# An antibody Fv against a Pseudomonas DUF3630 protein

The binder covers a helix face and a neighbouring loop and strand of a Pseudomonas DUF3630 domain-containing protein, a surface that mixes acidic and hydrophobic side chains.

Target sequence: MKNKIPPSELSIEKMHSGRSCLNLTSSVDWECFPDYADFILELLGGSIISKSDGADVRIWEVLIDNEYFFLAFDDFPVMITLESKSPQGDDYLPAFKALLVEKS

Starting Fv: VH: QVQLVQSGAEVKKPGSSVKVSCKASGYTFTKLYIHWVRQAPGQGLEWMGIILLGVDYTYYNQRFKGRVTITADESTSTAYMELSSLRSEDTAVYYCARSVGLNGEFDYWGQGTLVTVSS VL: DIVMTQTPLSLSVTPGQPASISCRSSQSLVNSAGNNLLHWYLQKPGQSPQLLIYKASNRASGVPDRFSGSGSGTDFTLKISRVEAEDVGVYYCMQSLSLPRTFGQGTKLEIK

Co-folded model of the target and the binder:
Amino acid sequence: MKNKIPPSELSIEKMHSGRSCLNLTSSVDWECFPDYADFILELLGGSIISKSDGADVRIWEVLIDNEYFFLAFDDFPVMITLESKSPQGDDYLPAFKALLVEKS
Amino acid sequence: QVQLVQSGAEVKKPGSSVKVSCKASGYTFTKLYIHWVRQAPGQGLEWMGIILLGVDYTYYNQRFKGRVTITADESTSTAYMELSSLRSEDTAVYYCARSVGLNGEFDYWGQGTLVTVSS
Amino acid sequence: DIVMTQTPLSLSVTPGQPASISCRSSQSLVNSAGNNLLHWYLQKPGQSPQLLIYKASNRASGVPDRFSGSGSGTDFTLKISRVEAEDVGVYYCMQSLSLPRTFGQGTKLEIK
Repeated sequence: MKNKIPPSELSIEKMHSGRSCLNLTSSVDWECFPDYADFILELLGGSIISKSDGADVRIWEVLIDNEYFFLAFDDFPVMITLESKSPQGDDYLPAFKALLVEKS
Repeated sequence: QVQLVQSGAEVKKPGSSVKVSCKASGYTFTKLYIHWVRQAPGQGLEWMGIILLGVDYTYYNQRFKGRVTITADESTSTAYMELSSLRSEDTAVYYCARSVGLNGEFDYWGQGTLVTVSS
Repeated sequence: DIVMTQTPLSLSVTPGQPASISCRSSQSLVNSAGNNLLHWYLQKPGQSPQLLIYKASNRASGVPDRFSGSGSGTDFTLKISRVEAEDVGVYYCMQSLSLPRTFGQGTKLEIK
């Protein structure tokens, strides 16, 4: 399944940890998250390193351009985000946003 | 073979602008970053900014943000650096260099473009 | 901004003798994947800089094996096991961990 990424849903925010995240979409549910993750990672040139699924959240560790991120599904409210784990990851998110806007 | 070929030397008056070009060829990567670095006579290297070719992404060194504009034309694989409100201390050789990733090394450099700012 | 400090700033070496150049950063250059984002360049007289060593210890294509890089975190070294006449020029370290990218001041290598 391929999901189109509307440009209006892409936004970068600071998390309480001080790290940045890229909000991707609120239109993909739990069951479609795996296909959406594959689509996003194909566009960004990334790969899945590990998967951790809880009751209301899916947190997948991904590697993009030699930097680790969390690709996260949250159920309340429904949201998929790409979360930076480092200051270096914070620097990548604007470039990833630009790539996703261009390919949408 | 990746190549970066820059435009020729320029002589400019204070207060004017200069636009230096950097044409990239021979690459196969989808994420190509072009950096601009300058070197005043007898001095070290100073990073000015970066562009990702084909998308709307730039980042400028704060020391230049108000005066430097980096653009690109993807159809010709050419990046441009424009420096405005030129001063004599902007006399330098201006280099372009590429990296494959945002935090990558500069594996190829252009030949350099001498910009001389004099009254 | 990450400050990069090179020592020495100038080095005069008899041909065939070793040389060593130090680069120190104001903060760790290790990214989340464990790579040291520290690179070495040589600018020969009248030329553009050229990549010598990337990610602290990897030689770039075509670089002779007399050049080696080492170090981790904040403290890095470039070594030339036997200096040759073509090695003259200015050596720069650069960090690519953070924006803006920053260089060391340069180390000028001369032959005695």

Every structure here is computed, and every effect rests on a model's assessment of the interface rather than a measurement. Numbering is sequential along each chain. Each round edits the best design so far, called the template, and is compared with it.

## The helix face and the acidic loop

Round 1. Heavy-chain Tyr57 rests on target Pro94 and Ala95. What is the verdict on Y57V?

Prediction: unfavourable, with much weaker binding. The variant cannot be placed reliably. Valine probably lacks the reach and broad face of the ring.

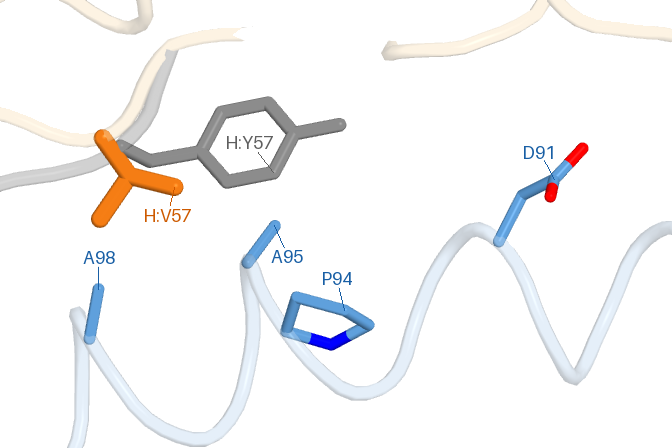
Heavy-chain Y57V laid onto the earlier pose near target Pro94 and Ala95, with the old side chain gray, the new orange and target residues blue. The close-ups each come from a single predicted structure, whose polar contacts are dashed; only those that persist from model to model count as bonds in the text.

Round 2. Light-chain Ala33 touches target Tyr68. How does A33V fare?

Prediction: it fares better, and becomes the template. Valine meets target Asn66 as well as Tyr68, and light-chain Asn35 gains a hydrogen bond to that asparagine. The extra methyl groups plausibly fill spare room.

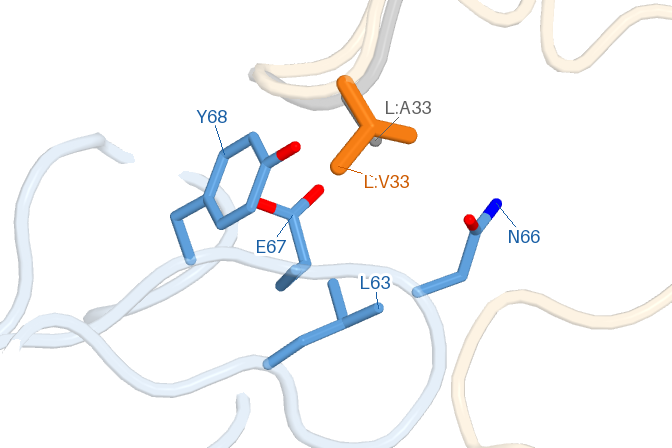
Light-chain A33V beside target Asn66 and Tyr68.

Round 3. Heavy-chain Asn103 lies against target Tyr92, light-chain Asn31 hydrogen-bonds to target Asn66's backbone, and light-chain Leu99 touches target Asp91. Is heavy-chain N103F + light-chain N31H + L99Y affinity-enhancing, affinity-reducing or neutral?

Prediction: strongly affinity-reducing. Phenylalanine adds contact with target Gln88 and histidine with Glu67, but the new tyrosine finds no steady partner, and light-chain Ser32 and Asn35 lose hydrogen bonds. Added bulk may unsettle the loops, though no single edit can be blamed.

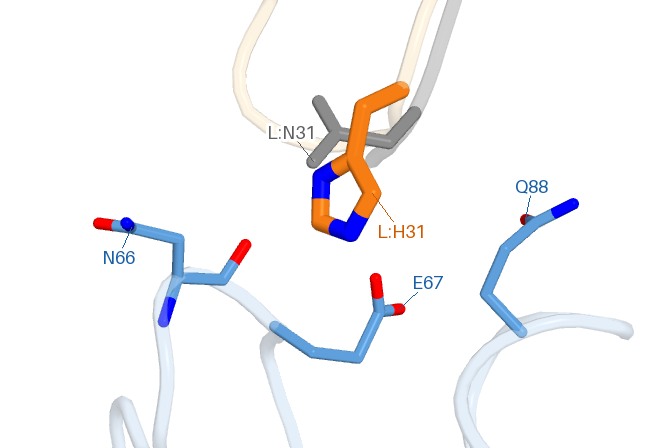
Light-chain N31H beside target Asn66 and Glu67.

Round 4. Heavy-chain Asn103 still leans on target Tyr92. Is N103D favourable or unfavourable?

Prediction: very unfavourable. No dependable binding geometry emerges, so contacts cannot explain the loss.

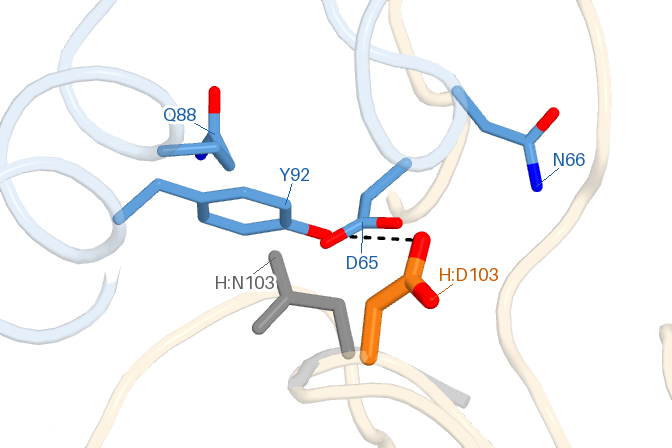
Heavy-chain N103D near target Asp65 and Tyr92.

Round 5. Heavy-chain Leu52 sits against target Leu99. Would L52I hurt the binder's grip?

Prediction: yes, it would weaken binding greatly. The modelled placement becomes uncertain. Since these side chains are similarly hydrophobic isomers, shape probably matters here.

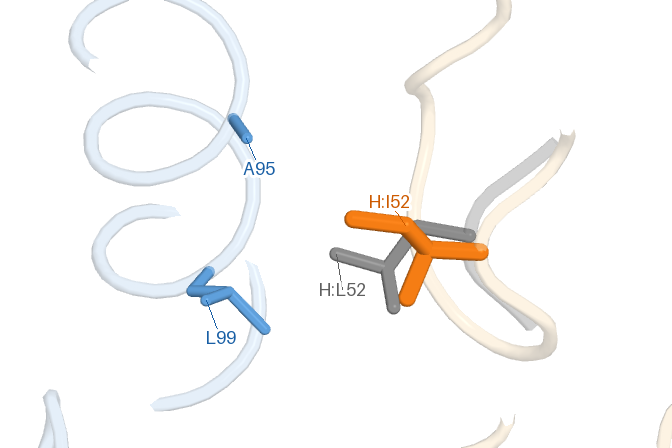
Heavy-chain L52I near target Ala95 and Leu99.

## The strand and the start of the helix

Round 6. Light-chain Ser32 hydrogen-bonds to target Glu67 and the backbone of Tyr68. Does S32T make a better or a worse binder?

Prediction: a better binder, and the new template. Threonine keeps those bonds and nestles against the same residues, while heavy-chain Asn103 gains a hydrogen bond to target Asp65's backbone. The likely benefit is a methyl group added without sacrificing the hydroxyl.

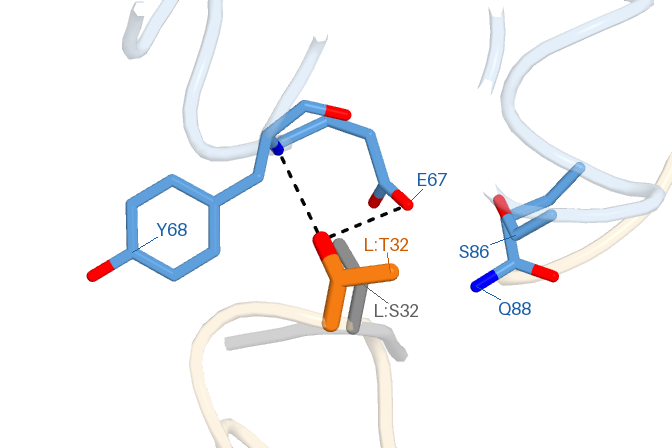
Light-chain S32T beside target Glu67 and Tyr68.

Round 7. Light-chain Ser98 only grazes target Asp91. What is the verdict on S98L?

Prediction: unfavourable, with weaker binding. Leucine reaches target Pro87 and Gln88, but heavy-chain Asn103 loses its bond to target Asp65. In this template, the loss may outweigh the new packing.

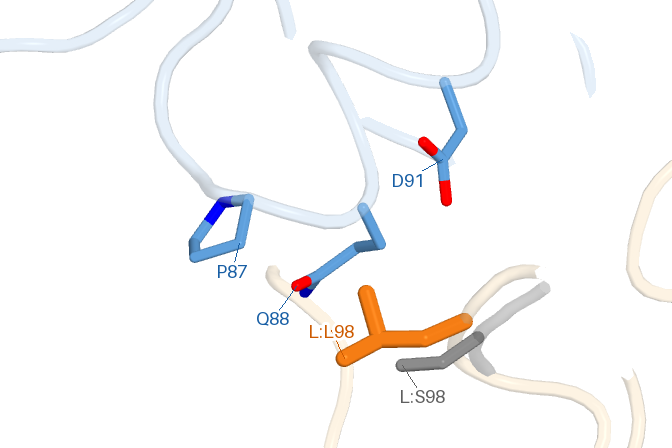
Light-chain S98L near target Pro87, Gln88 and Asp91.

Round 8. Heavy-chain Asn103 bonds to target Asp65 and Tyr92, light-chain Thr32 bonds to target Glu67 and Tyr68, and light-chain Ser98 skims target Asp91. How does heavy-chain N103D + light-chain T32S + S98L fare?

Prediction: it fares far worse. Leucine again covers target Pro87 and Gln88, but hydrogen bonds to the target backbone at Asp65, Asn66 and Tyr68 disappear. Each edit's share of the damage is unclear.

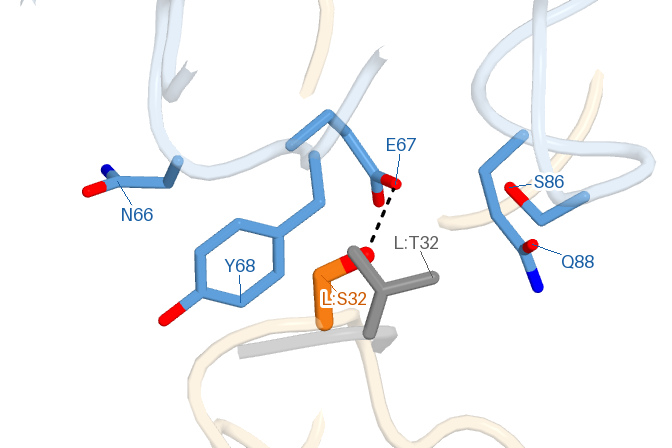
Light-chain T32S beside target Glu67 and Tyr68.

Round 9. With light-chain Thr32 present, heavy-chain Asn103 bonds to target Asp65 and Tyr92. How should we classify N103D alone in this setting?

Prediction: strongly affinity-reducing. Aspartate keeps the bond to target Tyr92 but loses the one to Asp65's backbone, probably because it lacks asparagine's amide donor. Light-chain bonds to the target backbone also lapse, though these changes need not explain the whole outcome.

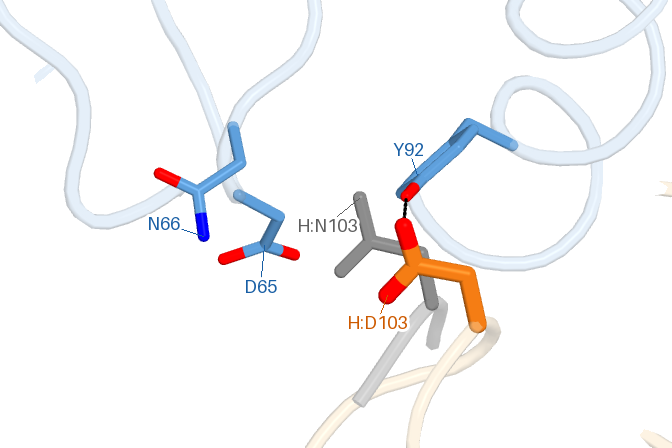
Heavy-chain N103D near target Asp65, Asn66 and Tyr92.

## In and around the heavy-chain and light-chain loops

Round 10. Heavy-chain Phe29 makes no lasting contact with the target. Is F29S favourable or unfavourable?

Prediction: neither; it looks neutral, and the template stays. Serine also has no steady partner, which may be why so large a chemical change matters little.

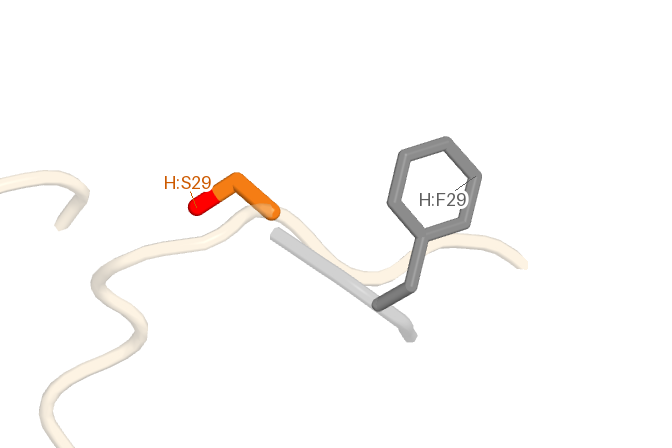
Heavy-chain F29S, with the old binder laid onto the new pose and no target residue near enough to draw.

Round 11. Heavy-chain Phe29 lies off the interface, heavy-chain Asn103 bonds to target Asp65 and Tyr92, and light-chain Ser98 brushes target Asp91. Would heavy-chain F29S + N103D + light-chain S98L hurt the grip?

Prediction: no, it would improve it, and all three edits enter the template. Aspartate bonds to target Tyr92, and leucine covers target Pro87 and Gln88. Target Asp91 gains packing from heavy-chain Leu102 and a hydrogen bond from light-chain Leu99's backbone, while bonds to the target backbone at Asp65, Asn66 and Tyr68 are lost.

Singly, these edits are predicted to be neutral or harmful. Together they may seat the binder more snugly against the helix, but the contacts do not explain what heavy-chain Ser29 contributes.

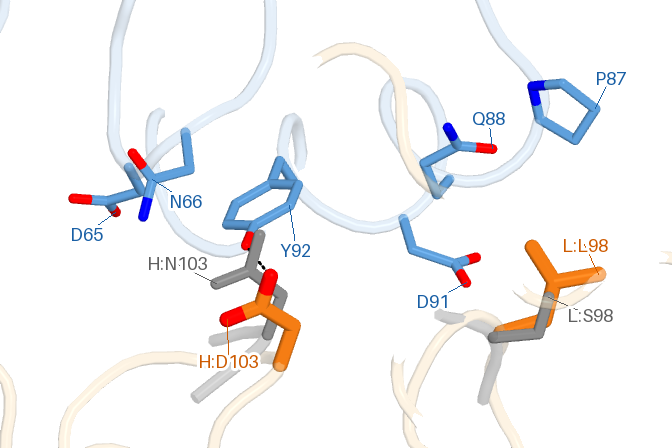
Heavy-chain N103D + light-chain S98L near target Pro87, Gln88, Asp91 and Tyr92.

Round 12. Heavy-chain Asp103 bonds to target Tyr92, while light-chain Leu98 and Leu99 cover target Pro87, Gln88 and Asp91. Does heavy-chain D103Y + light-chain L98Q + L99K make a better or a worse binder?

Prediction: a much worse binder. Tyrosine spreads over target Gln88, Asp91 and Tyr92 and bonds to Asp91. However, the new glutamine hardly reaches the target, and lysine touches target Asp91 without the backbone bond. Losing the leucines' fit may contribute.

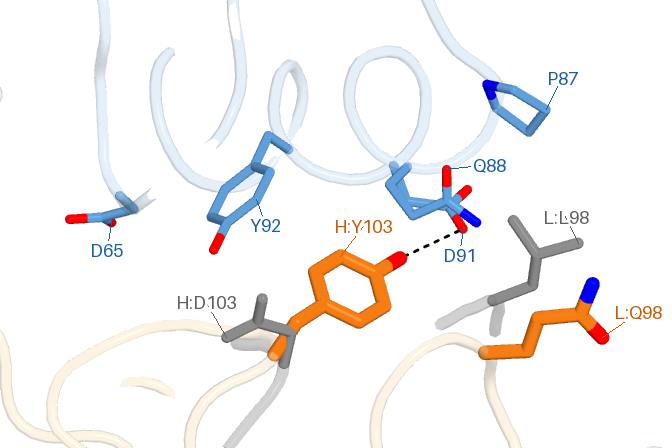
Heavy-chain D103Y + light-chain L98Q near target Gln88, Asp91 and Tyr92.

## Along the helix face

Round 13. Light-chain Leu99 presses against target Asp91 and bonds to it through its own backbone. What is the verdict on L99I?

Prediction: unfavourable, with weaker binding. Isoleucine makes the same contacts, so they offer no explanation. Branching nearer the backbone may strain the loop.

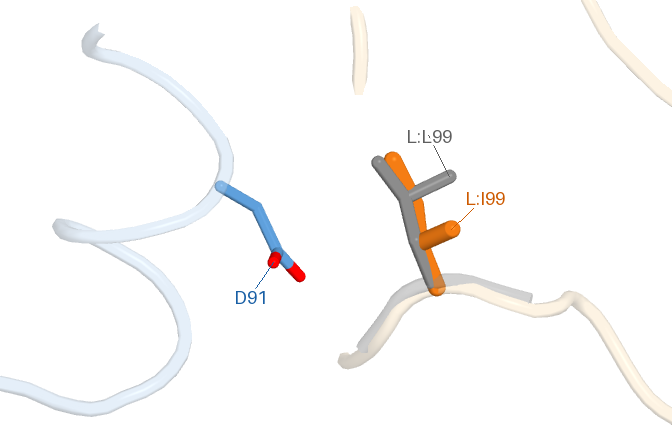
Light-chain L99I beside target Asp91.

Round 14. Heavy-chain Leu52 makes hydrophobic contact with target Leu99. How does L52Y fare?

Prediction: it fares far worse. Despite its size, tyrosine only skims target Ala95 and Leu99. As with isoleucine at this position, a mismatch in shape seems likely.

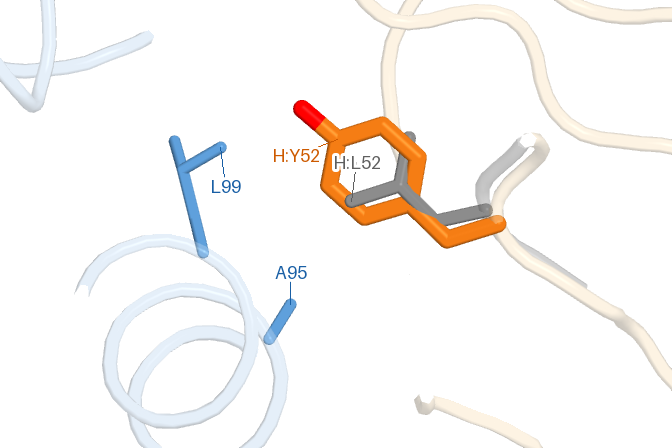
Heavy-chain L52Y near target Ala95 and Leu99.

Round 15. Heavy-chain Gly54 and Asp56 graze target Glu102 and Ala98 respectively, and light-chain Leu98 covers target Pro87 and Gln88. How should we classify heavy-chain G54Y + D56W + light-chain L98T?

Prediction: strongly affinity-reducing. The aromatic rings add no real contact, threonine only brushes target Gln88 and Asp91, and light-chain Leu99 loses its backbone bond. Lost packing is one plausible cause, and distortion of the heavy-chain loop another.

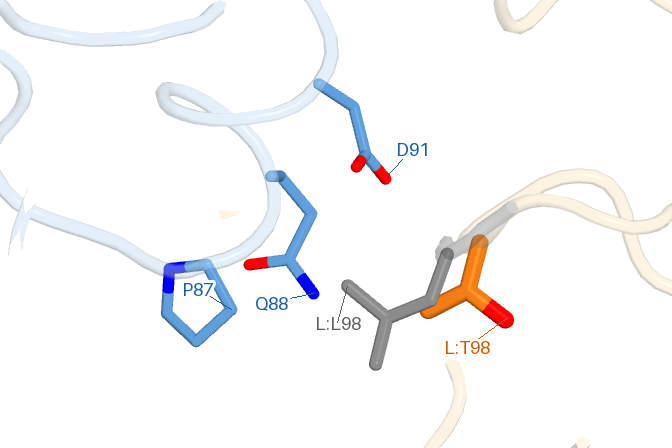
Light-chain L98T near target Pro87, Gln88 and Asp91.

Round 16. Heavy-chain Gly54 just reaches target Glu102, heavy-chain Asp103 bonds to target Tyr92, and light-chain Leu97 rests on target Gln88. Is heavy-chain G54N + D103Y + light-chain L97F favourable or unfavourable?

Prediction: very unfavourable. Asparagine stays peripheral, tyrosine bonds to target Asp91, and phenylalanine's backbone bonds to target Gln88. Yet light-chain Leu98 loses its hold on target Pro87 and Gln88, perhaps crowded out by the new rings.

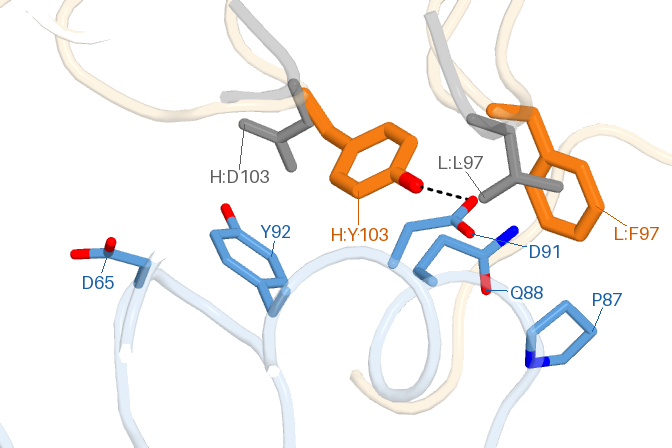
Heavy-chain D103Y + light-chain L97F near target Pro87, Gln88, Asp91 and Tyr92.

## The whole interface

The best design comes from round 11 and is predicted to bind far better than the start. It carries heavy-chain F29S + N103D and light-chain S32T + A33V + S98L.

Final Fv: VH: QVQLVQSGAEVKKPGSSVKVSCKASGYTSTKLYIHWVRQAPGQGLEWMGIILLGVDYTYYNQRFKGRVTITADESTSTAYMELSSLRSEDTAVYYCARSVGLDGEFDYWGQGTLVTVSS VL: DIVMTQTPLSLSVTPGQPASISCRSSQSLVNTVGNNLLHWYLQKPGQSPQLLIYKASNRASGVPDRFSGSGSGTDFTLKISRVEAEDVGVYYCMQSLLLPRTFGQGTKLEIK

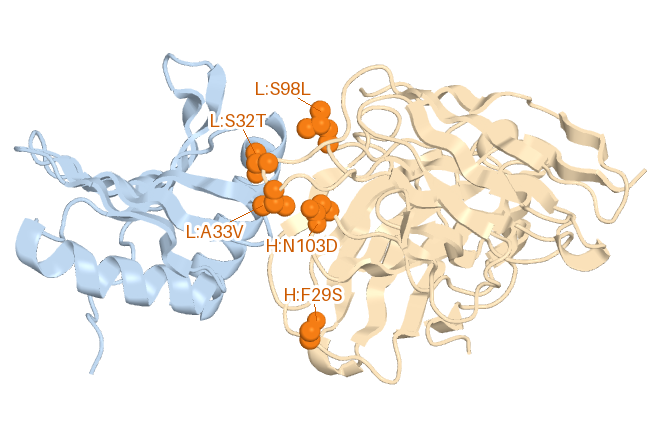
The final complex, with the target pale blue, the binder pale orange and side chains that differ from the start as orange spheres.

So what does this target want? Along its helix from Pro94 to Glu102, the predictions favour an aromatic ring at heavy-chain 57 and leucine at heavy-chain 52. Heavy-chain Val55 and Leu102 also lie against the helix, and heavy-chain Lys31 forms a salt bridge with target Asp65, although no round tests them.

Against target Asn66 to Tyr68, the predictions favour small branched side chains: light-chain Thr32, with its hydroxyl, and Val33. Over target Pro87, Gln88 and Asp91, they favour leucines at light-chain 97 to 99, with a compact polar residue at heavy-chain 103 bonding to target Tyr92. Light-chain Leu98 and heavy-chain Asp103 come out ahead only when introduced together with heavy-chain Ser29.

The predictions discourage shrinking heavy-chain Tyr57 to valine, replacing heavy-chain Leu52 with isoleucine or tyrosine, and putting isoleucine at light-chain 99. Every combination with an aromatic ring at heavy-chain 103 also fares poorly, even though the ring adds contacts, so the fit of the whole interface appears to matter more than any local gain.